Side-chain chemistry of a minibinder against a nematode fibronectin type I domain protein

A site made of β-strands and glycine-rich loops asks a binder to satisfy exposed backbone groups while accommodating both charged and hydrophobic side chains. Such a site lies on the abnormal cell migration protein 18-like fibronectin type I domain-containing protein of Trichostrongylus colubriformis, the target here of a 65-residue minibinder. All structures, and every gain, loss or retention of binding, are computed rather than measured.

Target sequence: MEGGNSKLSCSLPSGTAEQLSEKPVKENKTRKMSKITVKLMQLFLLYLCVEDALAVMKCRSGGKEHSNGETWVEGGFKKKCTATTNSWSTKIVACLTDKGTEVNIGKTVTEDGKKYTCEDHGGGKVGMKWKAV

Starting binder: MRVYIEIRRGNTLWAADLPGSEDEIREFLREQLADPDRYSQVVRYYADDGAPPARFRRMFREVLR

Structure prediction before any mutation:
Amino acid sequence: MEGGNSKLSCSLPSGTAEQLSEKPVKENKTRKMSKITVKLMQLFLLYLCVEDALAVMKCRSGGKEHSNGETWVEGGFKKKCTATTNSWSTKIVACLTDKGTEVNIGKTVTEDGKKYTCEDHGGGKVGMKWKAV
Amino acid sequence: MRVYIEIRRGNTLWAADLPGSEDEIREFLREQLADPDRYSQVVRYYADDGAPPARFRRMFREVLR
């Protein structure tokens, strides 16, 4: 018995059931072997039961695809992908300083004489400003 | 559709990552570009299909006029 998807998709009784009934165990002295063979075939058929699942979608940004949970940098901001089987969205999760240091939303970082502040403006808008210090 | 736009104004860099209909995105662009601040710069923009933003460029030109 192959261990794989060499036959039909998940269906316990499908076309193989007719083949099984075609060769019933007629001999009394082979009953024990047939019982073991039937159990192995049943386990094999159960193992072949594979549910079709909808694939998790991917985010598209700037002509590239990103997987659910992935983060990446676009320009001066870091984005994150959230995707399910029927939807996807992206979100800005951090700002980057001129040198590429991450400033999480709501935080302030001082770097190279500049005080950077990363703010969530709502509605998918995020801004970073700096002030000389 | 989903769009990303990044704008620099002086010491401020900000971006919007928005889902929306074409009309909603057009109105957002009109609002963002209504102020003729000479330091306003669209640094980056694109749509979710990843192609050059031809429809975005068309909207952008319409908003600027």
């Amino acid at each position: 018995m192959e261990g794989g998807n060499s036959k039909l998709s998940c269906s316990l009784p499908s076309g193989t059931a007719e083949q099984l009934s075609e060769k019933p165990v007629k001999e009394n002295k082979t009953r024990k072997m047939s019982k073991i063979t039937v159990k192995l075939m049943q386990l094999f058929l159960l193992y072949l039961c594979v549910e079709d699942a909808l694939a998790v979608m991917k985010c598209r940004s700037g002509g590239k695809e990103h997987s659910n949970g992935e983060t990446w940098v676009e320009g001066g901001f870091k984005k994150k992908c959230t995707a399910t089987t029927n939807s996807w969205s992206t979100k800005i999760v951090a700002c980057l300083t001129d040198k590429g240091t991450e400033v999480n939303i709501g935080k302030t970082v001082t770097e190279d004489g500049k005080k950077y502040t990363c703010e969530d403006h709502g509605g998918g808008k995020v801004g970073m400003k700096w002030k000389a210090v | 559709m989903r769009v990303y736009i990044e704008i620099r104004r002086g010491n401020t860099l900000w971006a919007a990552d928005l889902p929306g209909s074409e009309d909603e995105i057009r109105e957002f662009l009109r609002e963002q570009l209504a102020d003729p601040d000479r330091y306003s710069q669209v640094v980056r923009y694109y749509a979710d299909d990843g192609a050059p933003p031809a429809r975005f460029r068309r909207m952008f030109r319409e908003v600027l006029r």

The binder's second strand pairs its backbone with target G124, V126 and M128, while its first strand reaches toward target G75, F77 and W88. Each design edits the working design, meaning the best so far, which is initially the starting binder.

The first design combines Q32->T, at a helix residue that grazes target K125, with D48->Y, at a loop residue whose backbone hydrogen-bonds to target R60. The variant's predicted affinity decreases. T32 makes no lasting contact, and Y48 meets target S61 and K79. Binder R2 also loses contacts with target W88, S89 and T90, which may outweigh the gains.

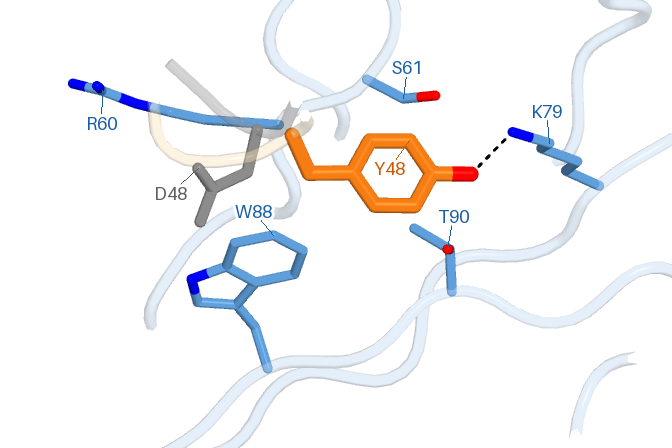
D48->Y is shown with target R60, S61 and K79, with the old side chain gray, the new one orange and target residues blue. The close-ups each come from a single predicted structure, whose polar contacts are dashed; only those that persist from model to model count as bonds in the text.

The next design carries W14->F and Q32->E, where the tryptophan rests on target K125 and the glutamine brushes it. With these edits, the complex is expected to be about as stable as before. F14 lies against target H121, K125 and V126, and E32 forms a salt bridge with K125, but these contacts bring no evident benefit and neither edit is kept.

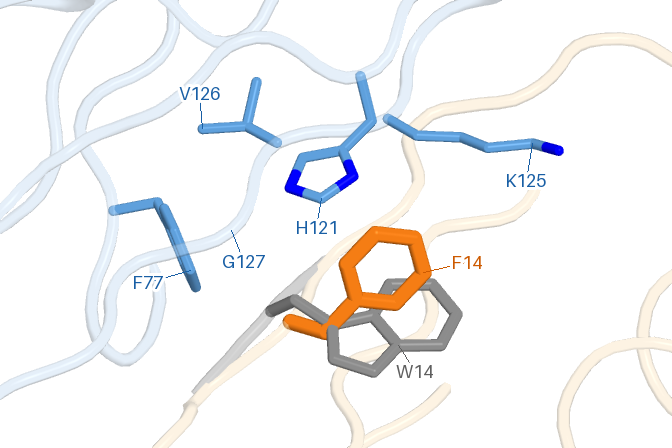
W14->F is shown with target H121, K125 and V126.

T12->Y, P19->N and G50->E come together. T12 lies against target K129, P19 has no regular partner, and G50 skims target G62 and G63. The change is predicted to help binding, and all three edits enter the working design. Y12 spreads across target G127, M128 and K129, whereas N19 and E50 stay free of the target. The ring's broader coverage is a plausible cause, although it is not tested alone.

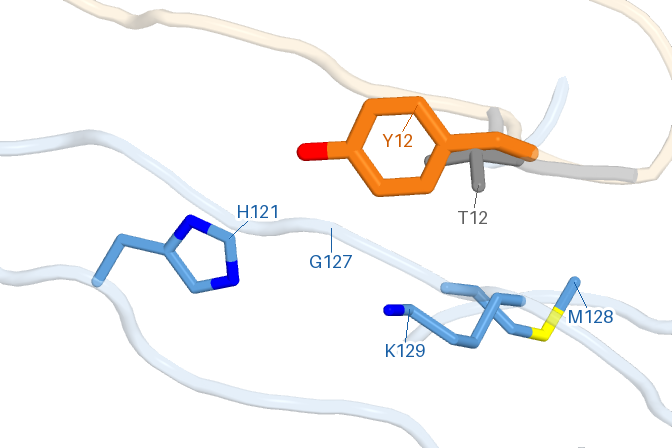
T12->Y is shown with target G127, M128 and K129.

Another design joins L13->M, F28->W and Y46->Q. L13 touches target F77 and pairs with the M128 backbone, F28 touches target K125, and Y46 contacts target G62 and E74. Computed affinity is roughly maintained, and the edits are set aside. M13 adds packing against target G76 and M128, Q46 preserves the hydrogen bond to target E74, and W28 leaves the interface. Gains and losses may cancel.

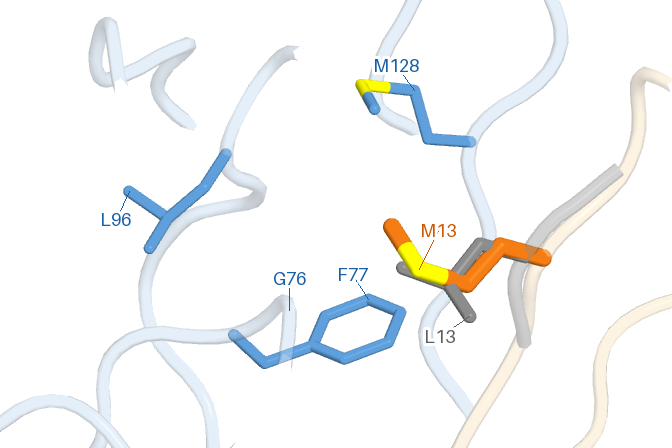
L13->M is shown with target G76, F77 and M128.

D49->S and R65->Q alter a loop residue resting on target R60 and a terminal residue without a partner. Once the binder acquires them, the modelled complex is about as stable as before. Neither replacement engages the target, suggesting that the D49 contact is dispensable. The working design is unchanged.

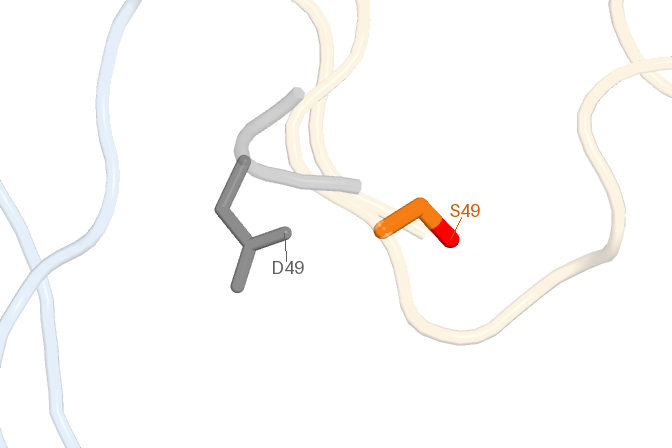
D49->S is shown with the old binder laid onto the new pose and no target residue near enough to draw.

R2->F and E6->L put hydrophobic groups on the first strand. R2 touches target W88 and bonds to its backbone, while E6 lies against target G75 and F77 and bonds to the G76 backbone. The pair is predicted to hurt binding severely. Both replacements keep the packing but lose the hydrogen bonds, so nonpolar contact seems a poor substitute at one or both positions.

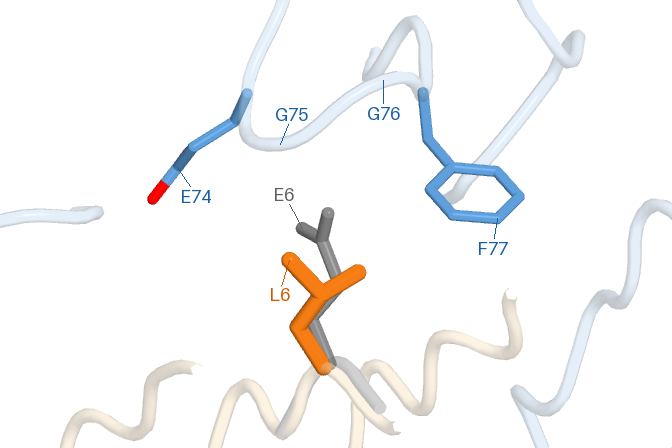
E6->L is shown with target G75, G76 and F77.

E6->H with Y46->Q replaces the side chains that hydrogen-bond to target G76 and E74, respectively. Predicted affinity falls sharply, and the binder cannot be placed reliably, leaving no contacts to interpret. Because Y46->Q was tolerated in an earlier combination, suspicion falls mainly on the histidine.

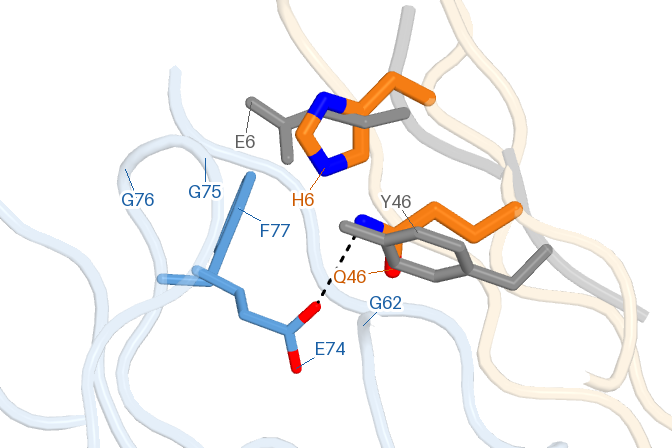
Y46->Q and E6->H are shown with target G62, E74, G76 and F77.

Y4->V, E6->Q and Y46->Q change those same two positions and a tyrosine lying across target K79 and I92. The resulting complex is expected to be far less stable, and its geometry is uncertain. Valine's shorter reach or the loss of charge at position 6 could be responsible.

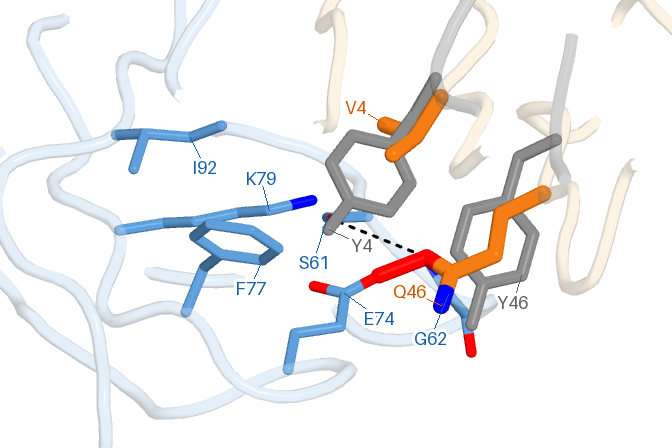
Y46->Q and Y4->V are shown with target E74, K79 and I92.

I7->Y and W14->F alter a residue without a target partner and the tryptophan on target K125. The change helps predicted binding, and both edits are carried forward. Y7 only grazes target K125, F14 fits against target H121, K125 and G127, and binder Y12 gains a hydrogen bond to target E119. The aromatic residues may settle better together, since W14->F brought no net gain alongside Q32->E.

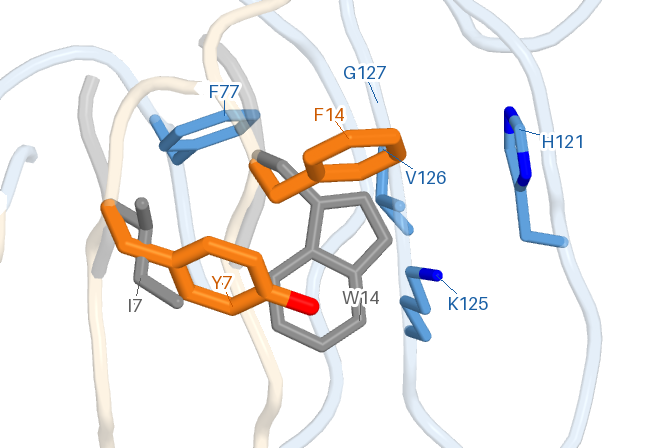
W14->F and I7->Y are shown with target H121, K125 and G127.

The following design makes R2->N, N11->D and Y12->T. R2 and N11 bond to the backbones of target W88 and W130, respectively, and Y12 bonds to target E119 while covering H121 and G127 through K129. Modelled affinity decreases. N2 disengages, D11 loses the W130 bonds, and T12 no longer reaches E119 or H121. Any of these losses could contribute.

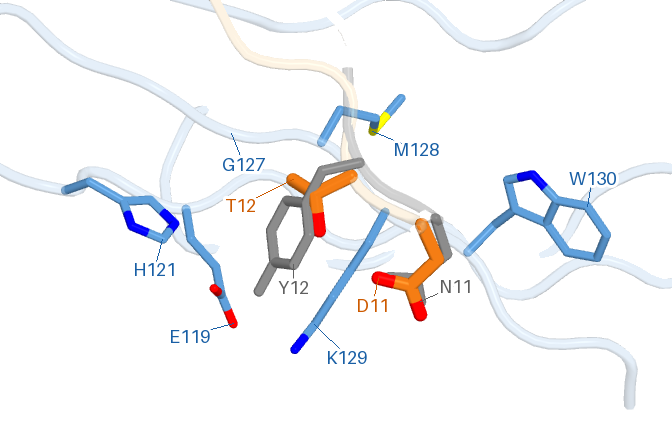
Y12->T and N11->D are shown with target E119, H121, K129 and W130.

R2->N recurs with N11->R and Q32->Y, replacing residues that hydrogen-bond to target W88, W130 and K125, respectively. The complex is predicted to be much less stable. N2 touches target W88 and bonds to T90, R11 leans on target W130 without backbone pairing, and Y32 has no partner. Both substitutions of N11 thus lose the pairing, which may secure the end of the strand.

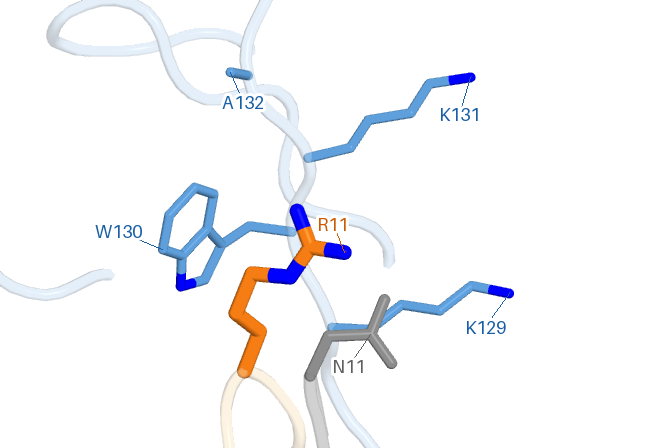
N11->R is shown with target K129, W130 and K131.

Y4->V and A15->Y shrink one side chain and enlarge another. Y4 contacts target E74, K79 and I92, while A15 sits against target F77 and pairs with the V126 backbone. The change greatly hurts computed binding, and no dependable arrangement emerges. A tyrosine may not fit the alanine's space, though Y4->V, present in an earlier large loss, could also explain this one.

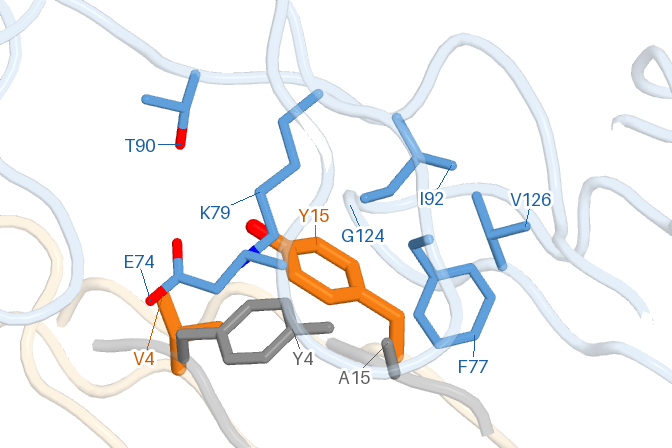
A15->Y and Y4->V are shown with target F77, K79, I92 and V126.

L13->M and F14->W replace the leucine on target F77 and the ring on target H121, K125 and G127. The variant's expected affinity declines. M13 again broadens its packing, but W14 makes only glancing contact and binder Y12 loses target E119. As the methionine was tolerated before, the bulkier ring is the likelier cause.

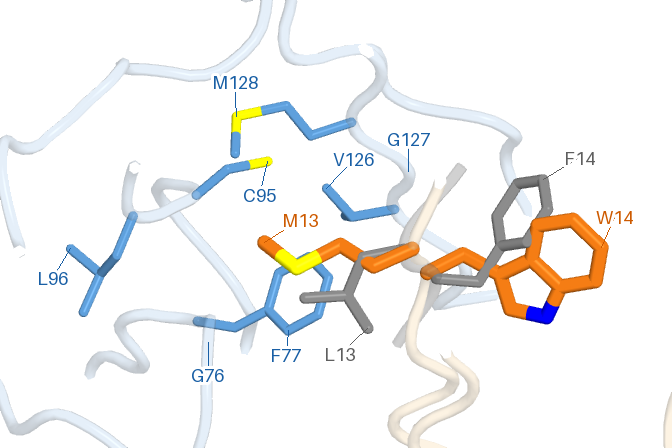
L13->M and F14->W are shown with target F77, V126, G127 and M128.

R9->K, Y12->F and F14->W are all conservative edits. R9 lies near the like charge of target K125, Y12 bonds to target E119, and F14 covers target H121, K125 and G127. With them, the modelled complex is less stable. K9 has no partner, W14 touches only target K125, and F12 retains only target M128 and K129. The missing hydroxyl and the larger ring may both matter.

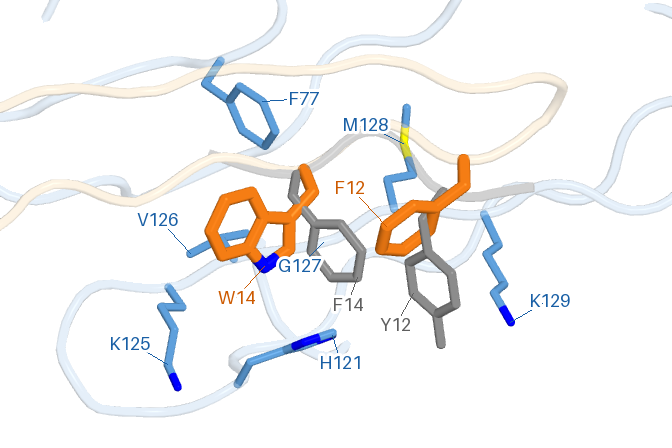
Y12->F and F14->W are shown with target H121, K125, M128 and K129.

F14->L, D17->P and R44->I remove the ring on target H121, an arginine on target G75, and an aspartate that forms a salt bridge with target K79 and bonds to T90 and the G124 backbone. The change is predicted to hurt binding badly, and yields no trustworthy structure. Proline has neither a charge nor a backbone NH, making it a likely, though unisolated, cause.

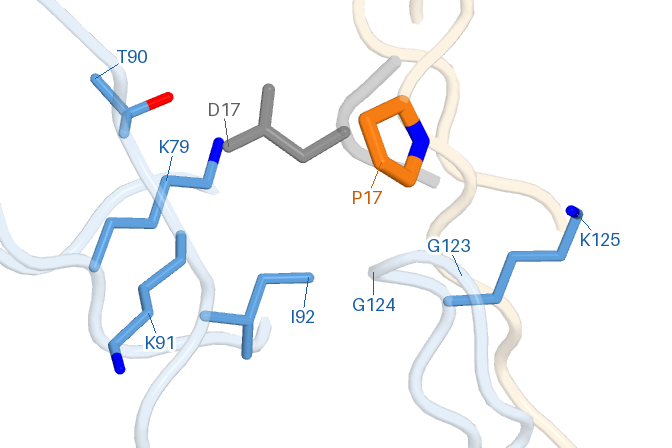
D17->P is shown with target K79, T90 and G124.

Q32->E and F60->I edit the binder's helices, where Q32 hydrogen-bonds to target K125 and F60 lies off the interface. Predicted affinity increases, and both edits join the working design. E32 forms a salt bridge with K125, which binder A16 now also touches, while I60 makes no lasting contact. Charge pairing may help, but the same bridge gave no net gain earlier, so its new surroundings or I60 may contribute.

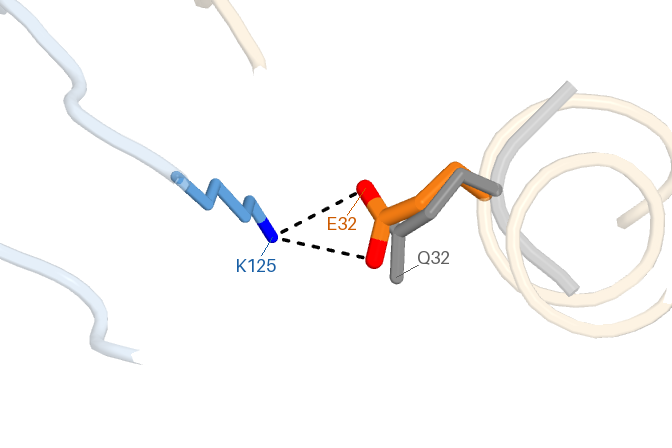
Q32->E is shown with target K125.

E6->P and F14->W replace the glutamate on target G76 and F77 and the ring on target H121, K125 and G127. The complex is expected to be far less stable, and the binder's position is unresolved. Proline cannot make the glutamate's hydrogen bond and may distort the strand, perhaps adding to a penalty from tryptophan.

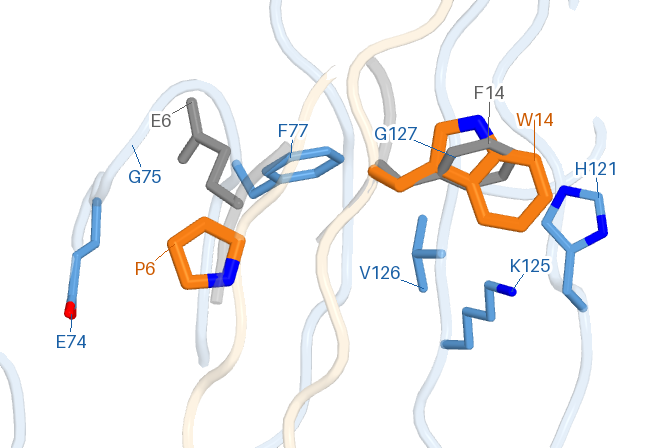
F14->W and E6->P are shown with target G75, F77, H121 and K125.

E6->D shortens the glutamate on target G76 and F77, and E50->I changes a loop residue with no partner. The pair strongly hurts predicted binding. I50 remains free, while D6 merely brushes target G75 and loses the G76 bond. Charge alone therefore appears insufficient without glutamate's reach.

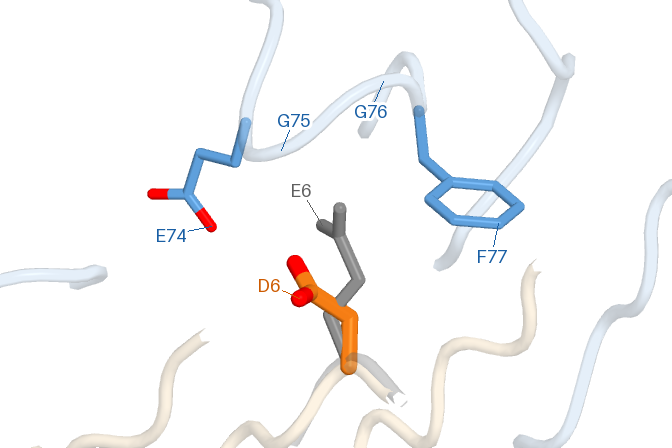
E6->D is shown with target G75, G76 and F77.

The best design overall carries I7->Y, T12->Y, W14->F, P19->N, Q32->E, G50->E and F60->I. It is predicted to bind far better than the starting binder, through a confidently modelled interface.

Final binder: MRVYIEYRRGNYLFAADLNGSEDEIREFLREELADPDRYSQVVRYYADDEAPPARFRRMIREVLR

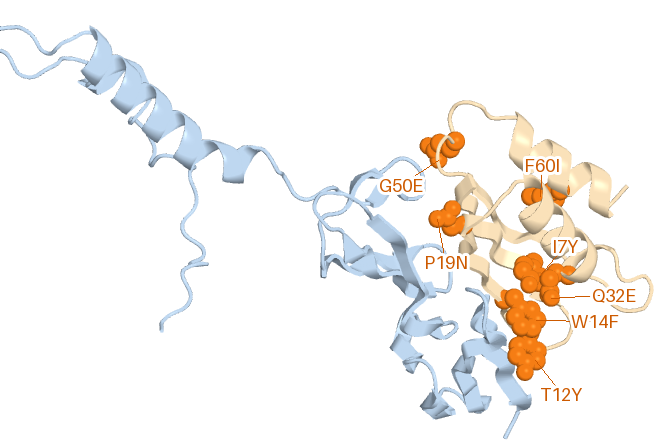
The whole final complex is shown with the target pale blue, the binder pale orange and side chains that differ from the start as orange spheres.

The predictions favor a binder whose residues 11, 13, 15 and 17 pair their backbones with target W130, M128, V126 and G124. Along this stretch they favor asparagine at 11, tyrosine at 12 to reach target E119, leucine or possibly methionine at 13 against target F77, phenylalanine at 14 beside target H121, a small residue at 15, and aspartate at 17 facing target K79. On the first strand, glutamate at 6 has the most consistent support, since every design replacing it suffers a large predicted loss. Binder R2 and Y4 add packing and hydrogen bonds to the target backbone, Y46 supplies a polar partner for target E74, and E32 complements target K125.

The predictions disfavor proline in the contacting strands, bulk at 15, a return to tryptophan at 14, and side chains too short or too nonpolar to keep hydrogen bonds to the target backbone. Because every design combines edits, each preference for a single position remains an inference.